Side-chain edits to a minibinder against an EthD family reductase

The site on this actinomycete EthD family reductase poses a mixed chemical problem. Its largely helical surface interleaves nonpolar side chains with acidic and basic ones, so a binder must cover greasy patches without stranding the charges beside them. All structures and changes in binding described here come from computation, not experiment.

Target sequence: MPKIIAMFKFRDDKPYEECREHWKTVHSEVVTRSLPECRRYIQNVGVRVRSKAWEYDGVAELWFDDMDAIRRSFEGSRADELRADELNFADMSSSTWMIVNENEVFPGPGTAGTSA

Starting binder, 76 residues: ELKILASVGDDAFFKYKGYRFPFVNGKMLPYSSFPFFPPPPEEIEKIPEKASEEYKKEKEKNPNLDLETFLKEKLR

This is the structural model for those sequences.
């Protein structure tokens, strides 16, 4: 099951809290209606730690059944609203992404004893 | 036909002649930043690229220039 990992900084011409709230609420609804083939969607924000500045503000993870599902999701006009809404909170010039396959080395919480 | 899908400051995402164009910080981003979108023919791609260069010049003369208004005039 392939996953898209997208990383970006919030816009620097808007308050951080405004960008964060837009991503969490408005954009999450846009993703839900724009990407009906997406099986799981996770938004990650950097945890503040002393004396460390992260390169990115947000990391999104989106799971799909296969590469054709990803292609269908982003080739069509449904993705237009999603891409347009990114301008409201993300610095698109900072954005990078990759498509990955997971290799589960250890089962996580809630998947105990079934990965063998 | 120009269709502006979003415009925020000097950033825009728009469709022109059926092709999608990200216009960020006064410059068009390469299509590698938008996977799975079909690329425009070179003749169509160069029109928004030229408009991007003109916008940067006009913005230096008029810092209050509005990107959405500029695009609507140049990309009729």
């Amino acid at each position: 099951m392939p996953k898209i990992i997208a990383m970006f900084k919030f816009r620097d011409d808007k308050p951080y809290e405004e960008c964060r709230e837009h991503w969490k609420t408005v954009h999450s609804e846009v993703v839900t209606r724009s990407l009906p083939e997406c099986r799981r969607y996770i938004q990650n924000v950097g945890v503040r730690v002393r004396s460390k500045a992260w390169e990115y503000d947000g990391v999104a993870e989106l799971w799909f059944d296969d590469m054709d599902a990803i292609r269908r999701s982003f080739e069509g006009s449904r993705a237009d609203e999603l891409r347009a809404d990114e301008l409201n909170f993300a610095d698109m010039s900072s954005s990078t992404w990759m498509i990955v396959n997971e290799n589960e080395v250890f089962p996580g919480p809630g998947t105990a004893g079934t990965s063998a | 036909e120009l269709k502006i899908l979003a415009s925020v400051g000097d950033d825009a995402f728009f469709k022109y002649k059926g092709y999608r164009f990200p216009f960020v910080n006064g410059k068009m981003l390469p299509y590698s930043s938008f996977p799975f979108f079909p690329p425009p023919p070179e003749e169509i791609e160069k029109i928004p690229e030229k408009a991007s260069e003109e916008y940067k010049k006009e913005k230096e003369k008029n810092p209050n220039l509005d990107l959405e208004t500029f695009l609507k005039e140049k990309l009729r």

Each design edits the working design, the best so far, and is compared with it. Target residues are always labelled as such; all others belong to the binder.

1. D11→I, on the second strand, is inferior by the score. The aspartate forms a salt bridge with target R11, which isoleucine cannot do, and the variant has no reliable modelled placement. The charge pair probably helps locate the binder.

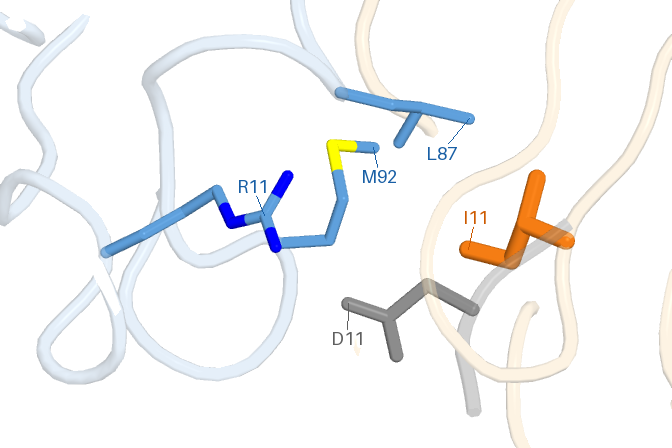
D11→I near target R11, L87 and M92, with the old side chain gray, the new one orange and target residues blue. Here and below, any dashes link polar atoms that lie close in one sampled model; the description keeps to bonds found in a majority of the models.

2. The loop edit L29→I also scores as inferior. Leucine rests against target M92, whereas the variant's position is uncertain. Since both residues are nonpolar, shape may be the cause.

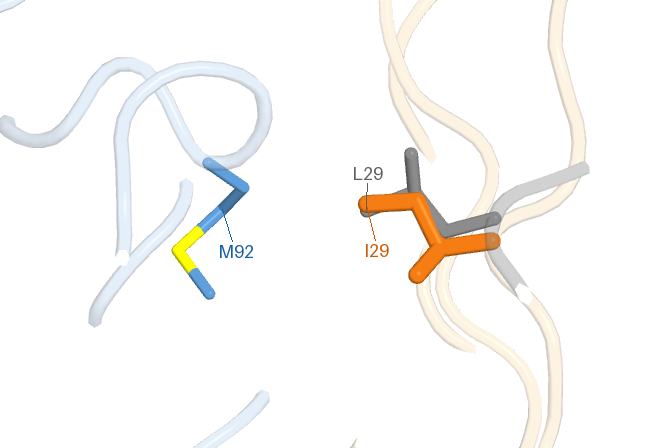
L29→I beside target M92.

3. Together, F13→D and F37→A give an inferior score. F13, on the second strand, covers target D80, R83 and A84, and loop residue F37 meets target R83. No dependable complex emerges without these rings, and the design cannot separate their contributions.

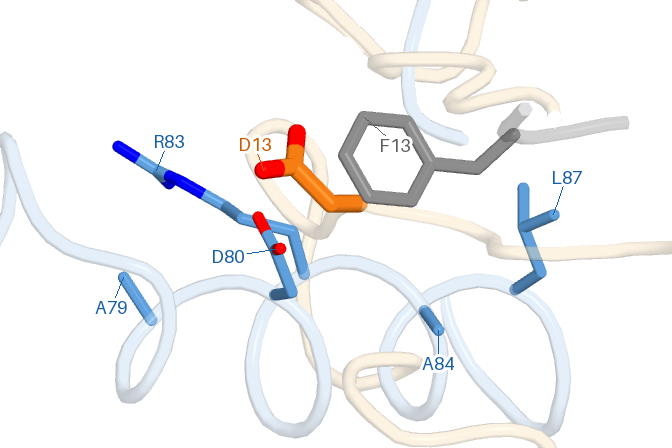
F13→D near target D80, R83 and A84, with the variant overlaid on the earlier pose.

4. F13→G alone is inferior by the score. Glycine leaves no side chain to cover target D80, R83 and A84, and the binding mode becomes uncertain. This suggests that the ring matters in its own right.

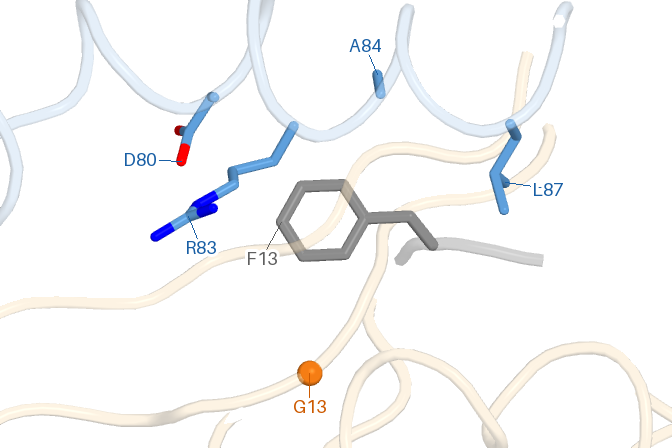
F13→G near target D80, R83 and A84, with the variant superimposed on the earlier pose.

5. With F13→K and R20→W, the score is again inferior. The pair removes both the ring and the salt bridge from R20, on the third strand, to target D80. Lysine could in principle pair with that acid, but the model finds no convincing arrangement.

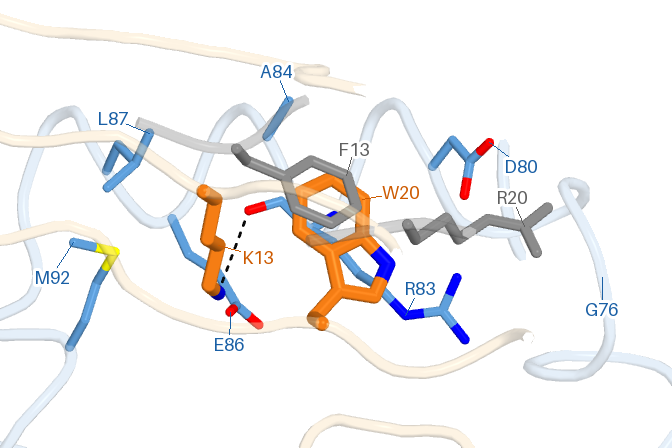
F13→K and R20→W near target G76, D80, R83 and A84.

6. A12→N, on the second strand, proves inferior by the score. Alanine only grazes target L87, and the asparagine variant cannot be placed with confidence. So marginal a contact does not explain the result.

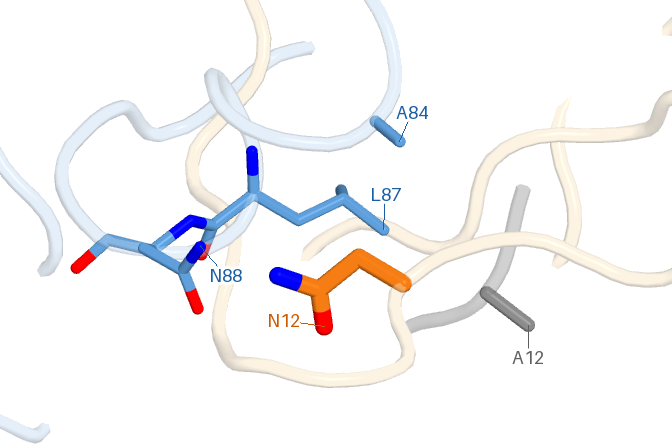
A12→N near target A84, L87 and N88, with the variant overlaid on the earlier pose.

7. A6→G, on the first strand, is far superior by the score. Alanine presses against target A84 and L87, which glycine merely skims. V8 gains contact with target N88 and P22 with target M92, while L29 and F34 leave that methionine and K15 loses its salt bridge to target D80. Removing the methyl group may let the sheet settle differently against the helix. This becomes the working design.

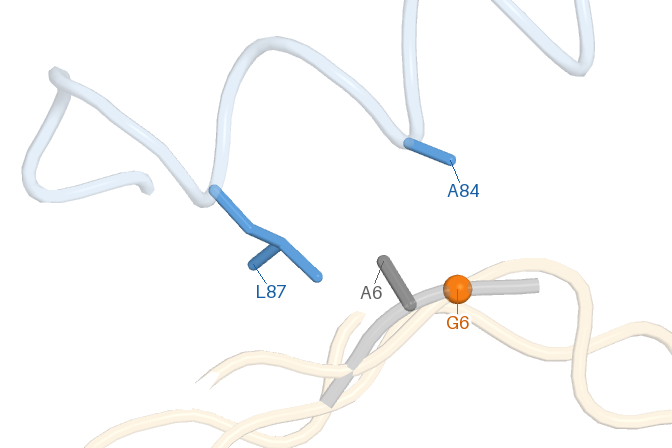
A6→G opposite target A84 and L87.

8. The combination F13→Y, P22→L, S33→N and F37→Y scores as superior. Y13 retains contact with target R83 and A84, covers target D80 and hydrogen-bonds to it. Y37 moves from target R71 to target E75, also forming a hydrogen bond. L22, on the third strand, meets target M92 as proline did, and loop position 33 still only brushes target W97. Hydroxyls plausibly suit the two acids, but no edit is isolated. All four carry forward.

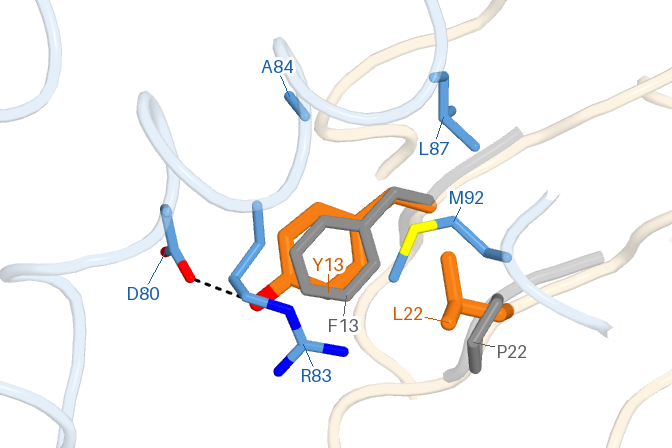
F13→Y and P22→L with target D80, R83, A84 and M92.

9. L5→A, Y13→H, R20→F and Y37→M are jointly far inferior by the score. The replaced L5 (first strand), Y13 and R20 all engage target D80, and Y37 bonds to target E75. The variant has no trustworthy pose, perhaps because three partners of one acid change at once.

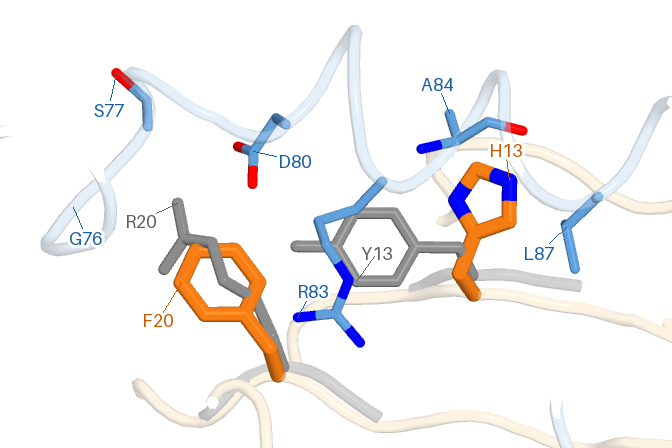
Y13→H and R20→F near target G76, D80 and R83, with the variant superimposed on the earlier pose.

10. Two loop edits, N25→K and Y37→V, make a design that is superior by the score. Position 25 trades hydrogen bonds with target D91 and S93 for a salt bridge to target D12. Valine gives up target E75 and lies only loosely near target F74 and R83. D11 gains contact with target L87, and F34 loses target I70. The new charge pair may outweigh the lost bonds, though either edit could be responsible. Both enter the working design.

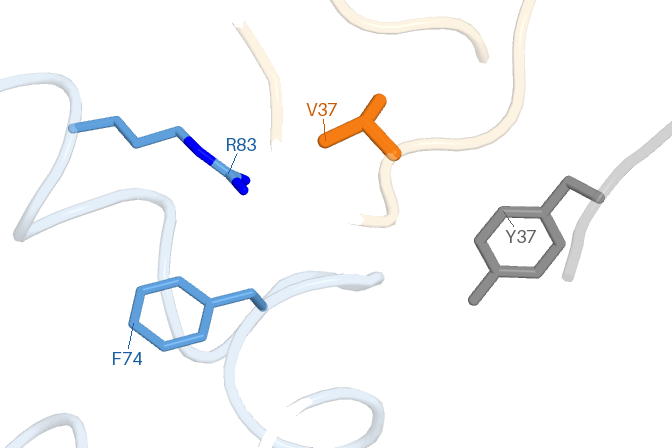
Y37→V near target F74 and R83, with the old binder overlaid on the new pose.

11. The score rates the loop edit P38→Q inferior. Proline scarcely reaches target E75, and glutamine makes no lasting contact. K25 gains a salt bridge to target D91, but D11 leaves target L87 and V24 leaves target M92. Proline's rigidity may matter more than its own contact.

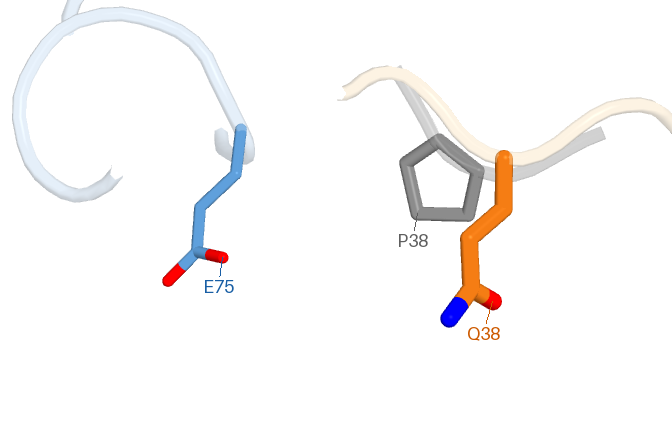
P38→Q near target E75.

12. V8→I, Y13→Q, R20→K and L29→E yield a far inferior score. I8, on the first strand, keeps target L87 but loses target N88. Q13 bonds to the backbone of target A84 but abandons target D80, although K20 preserves the salt bridge to that acid. E29 retains target S93 but not target M92. Thinner packing is a likely cause, with no single edit to blame.

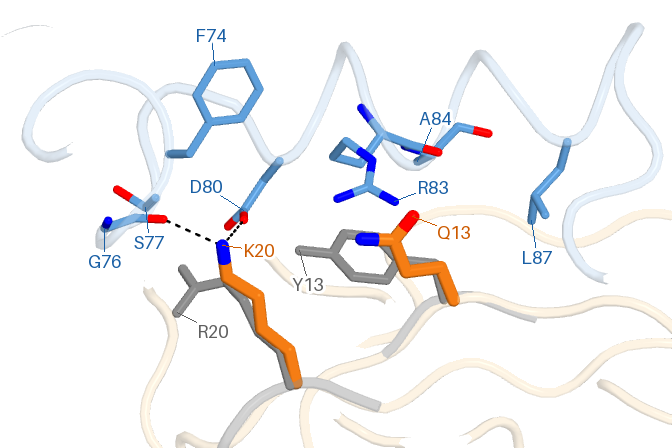
Y13→Q and R20→K near target G76, D80, R83 and A84.

13. The set A12→M, R20→Q, K25→Y and P38→D is far inferior by the score. Q20 hydrogen-bonds to target R83 instead of pairing with target D80, and Y25 rests on target D91 instead of pairing with target D12. M12 hardly reaches target L87, and D38 holds no steady contact. The loss of two salt bridges may dominate, even though K15 regains one with target D80.

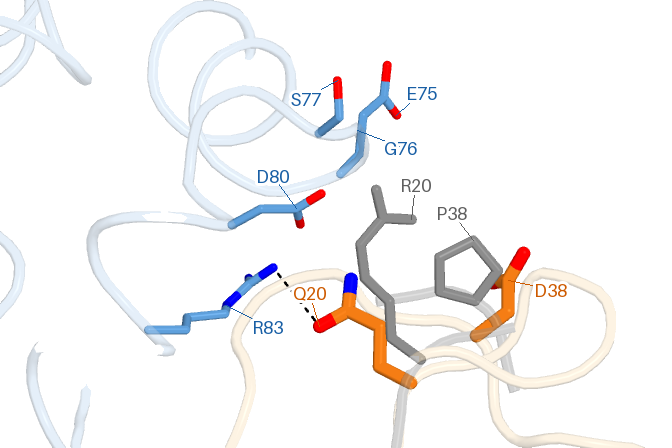
R20→Q and P38→D near target E75, D80 and R83.

14. Pairing G6→L with D11→E scores as far inferior. Leucine contacts target A84, while glutamate keeps the salt bridge to target R11 but loses target L87. V8 parts from target N88 and V24 from target M92, and new polar contacts elsewhere do not compensate. Bulk at position 6 may prop the sheet away, consistent with design 7, but the glutamate could contribute.

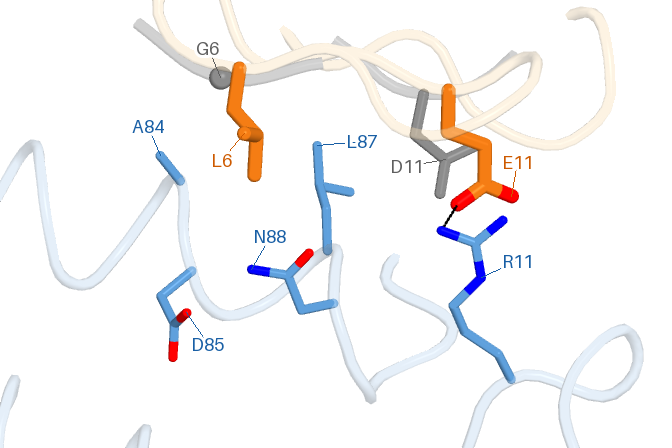
G6→L and D11→E near target R11, A84 and L87.

15. L29→H is inferior by the score. Leucine in the working design lies against target M92 and S93, whereas histidine maintains no contact. D11 also loses target L87, although K25 gains target D91 and Y13 bonds to target R83. With design 2, this suggests that leucine's shape and nonpolar character both count.

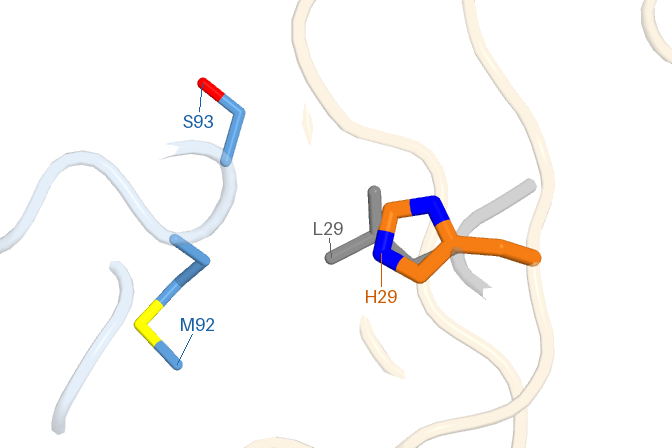
L29→H near target M92 and S93.

16. For V8→M with Y13→Q, the score is far inferior. Methionine replaces valine's packing against target L87 and N88 with glancing contacts. Glutamine reaches target R83, including its backbone, but loses target D80 and A84. R20 adds backbone hydrogen bonds to target F74 and G76, which apparently cannot offset poorer packing at the two edited positions.

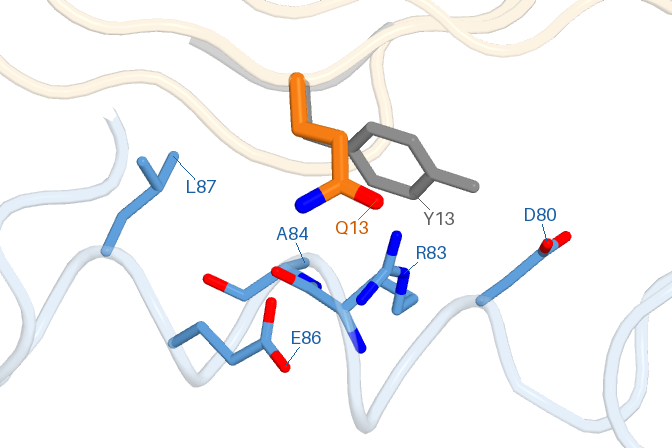
Y13→Q near target D80, R83 and A84.

17. Y13→E and V24→Y together are far inferior by the score. Glutamate retains only target R83 and brings negative charge toward target D80. Y24, in the loop, keeps target M92 and exchanges target S93 for a hydrogen bond and packing with target D91. D11 loses target L87 and approaches the like-charged target D13. Loss of the ring at position 13 fits earlier results, but is not isolated here.

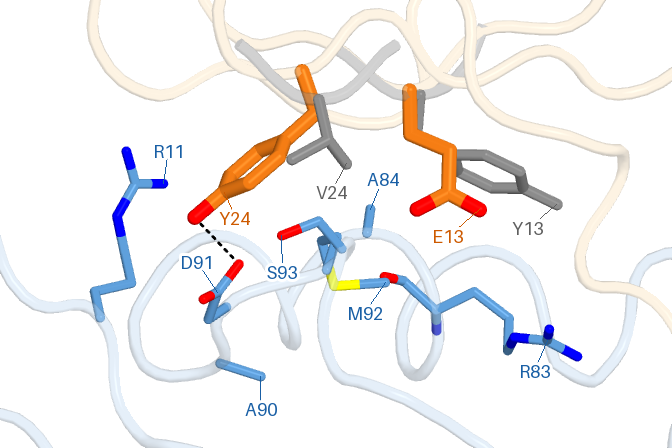
V24→Y and Y13→E near target R83, A84, D91 and M92.

Design 10 is the best overall, far superior to the start by the score and with a confidently predicted interface. Its net edits are A6→G, F13→Y, P22→L, N25→K, S33→N and F37→V.

Final binder: ELKILGSVGDDAYFKYKGYRFLFVKGKMLPYSNFPFVPPPPEEIEKIPEKASEEYKKEKEKNPNLDLETFLKEKLR

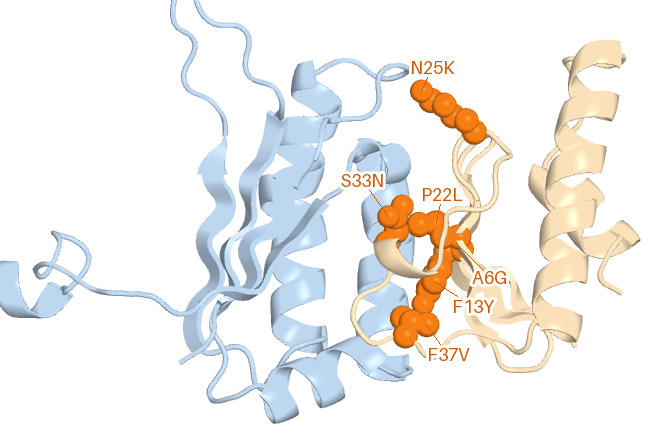
The final complex, with the target pale blue, the binder pale orange and side chains that differ from the start as orange spheres.

The predictions favor a sheet lying close to the target helix, with glycine at position 6 opposite target A84 and L87 and a compact V8 against target L87 and N88. Position 13 appears to need a phenylalanine or tyrosine ring across target D80, R83 and A84. Three charge pairs accompany this packing: D11 with target R11, R20 with target D80, and K25 with target D12. Nonpolar L22, V24 and L29 gather around target M92. L5 against target D80, P35 against target W97 and F36 against target M67, I70 and I99 complete the modelled interface, though none is tested alone.

The predictions weigh against bulk at position 6, small or charged replacements at 13, an uncharged residue at 11, and departures from A12, L29 and P38. Extra polar contacts do not ensure stronger predicted binding: the bridge from K15 to target D80 returns in several far inferior designs, each of which gives up contacts elsewhere.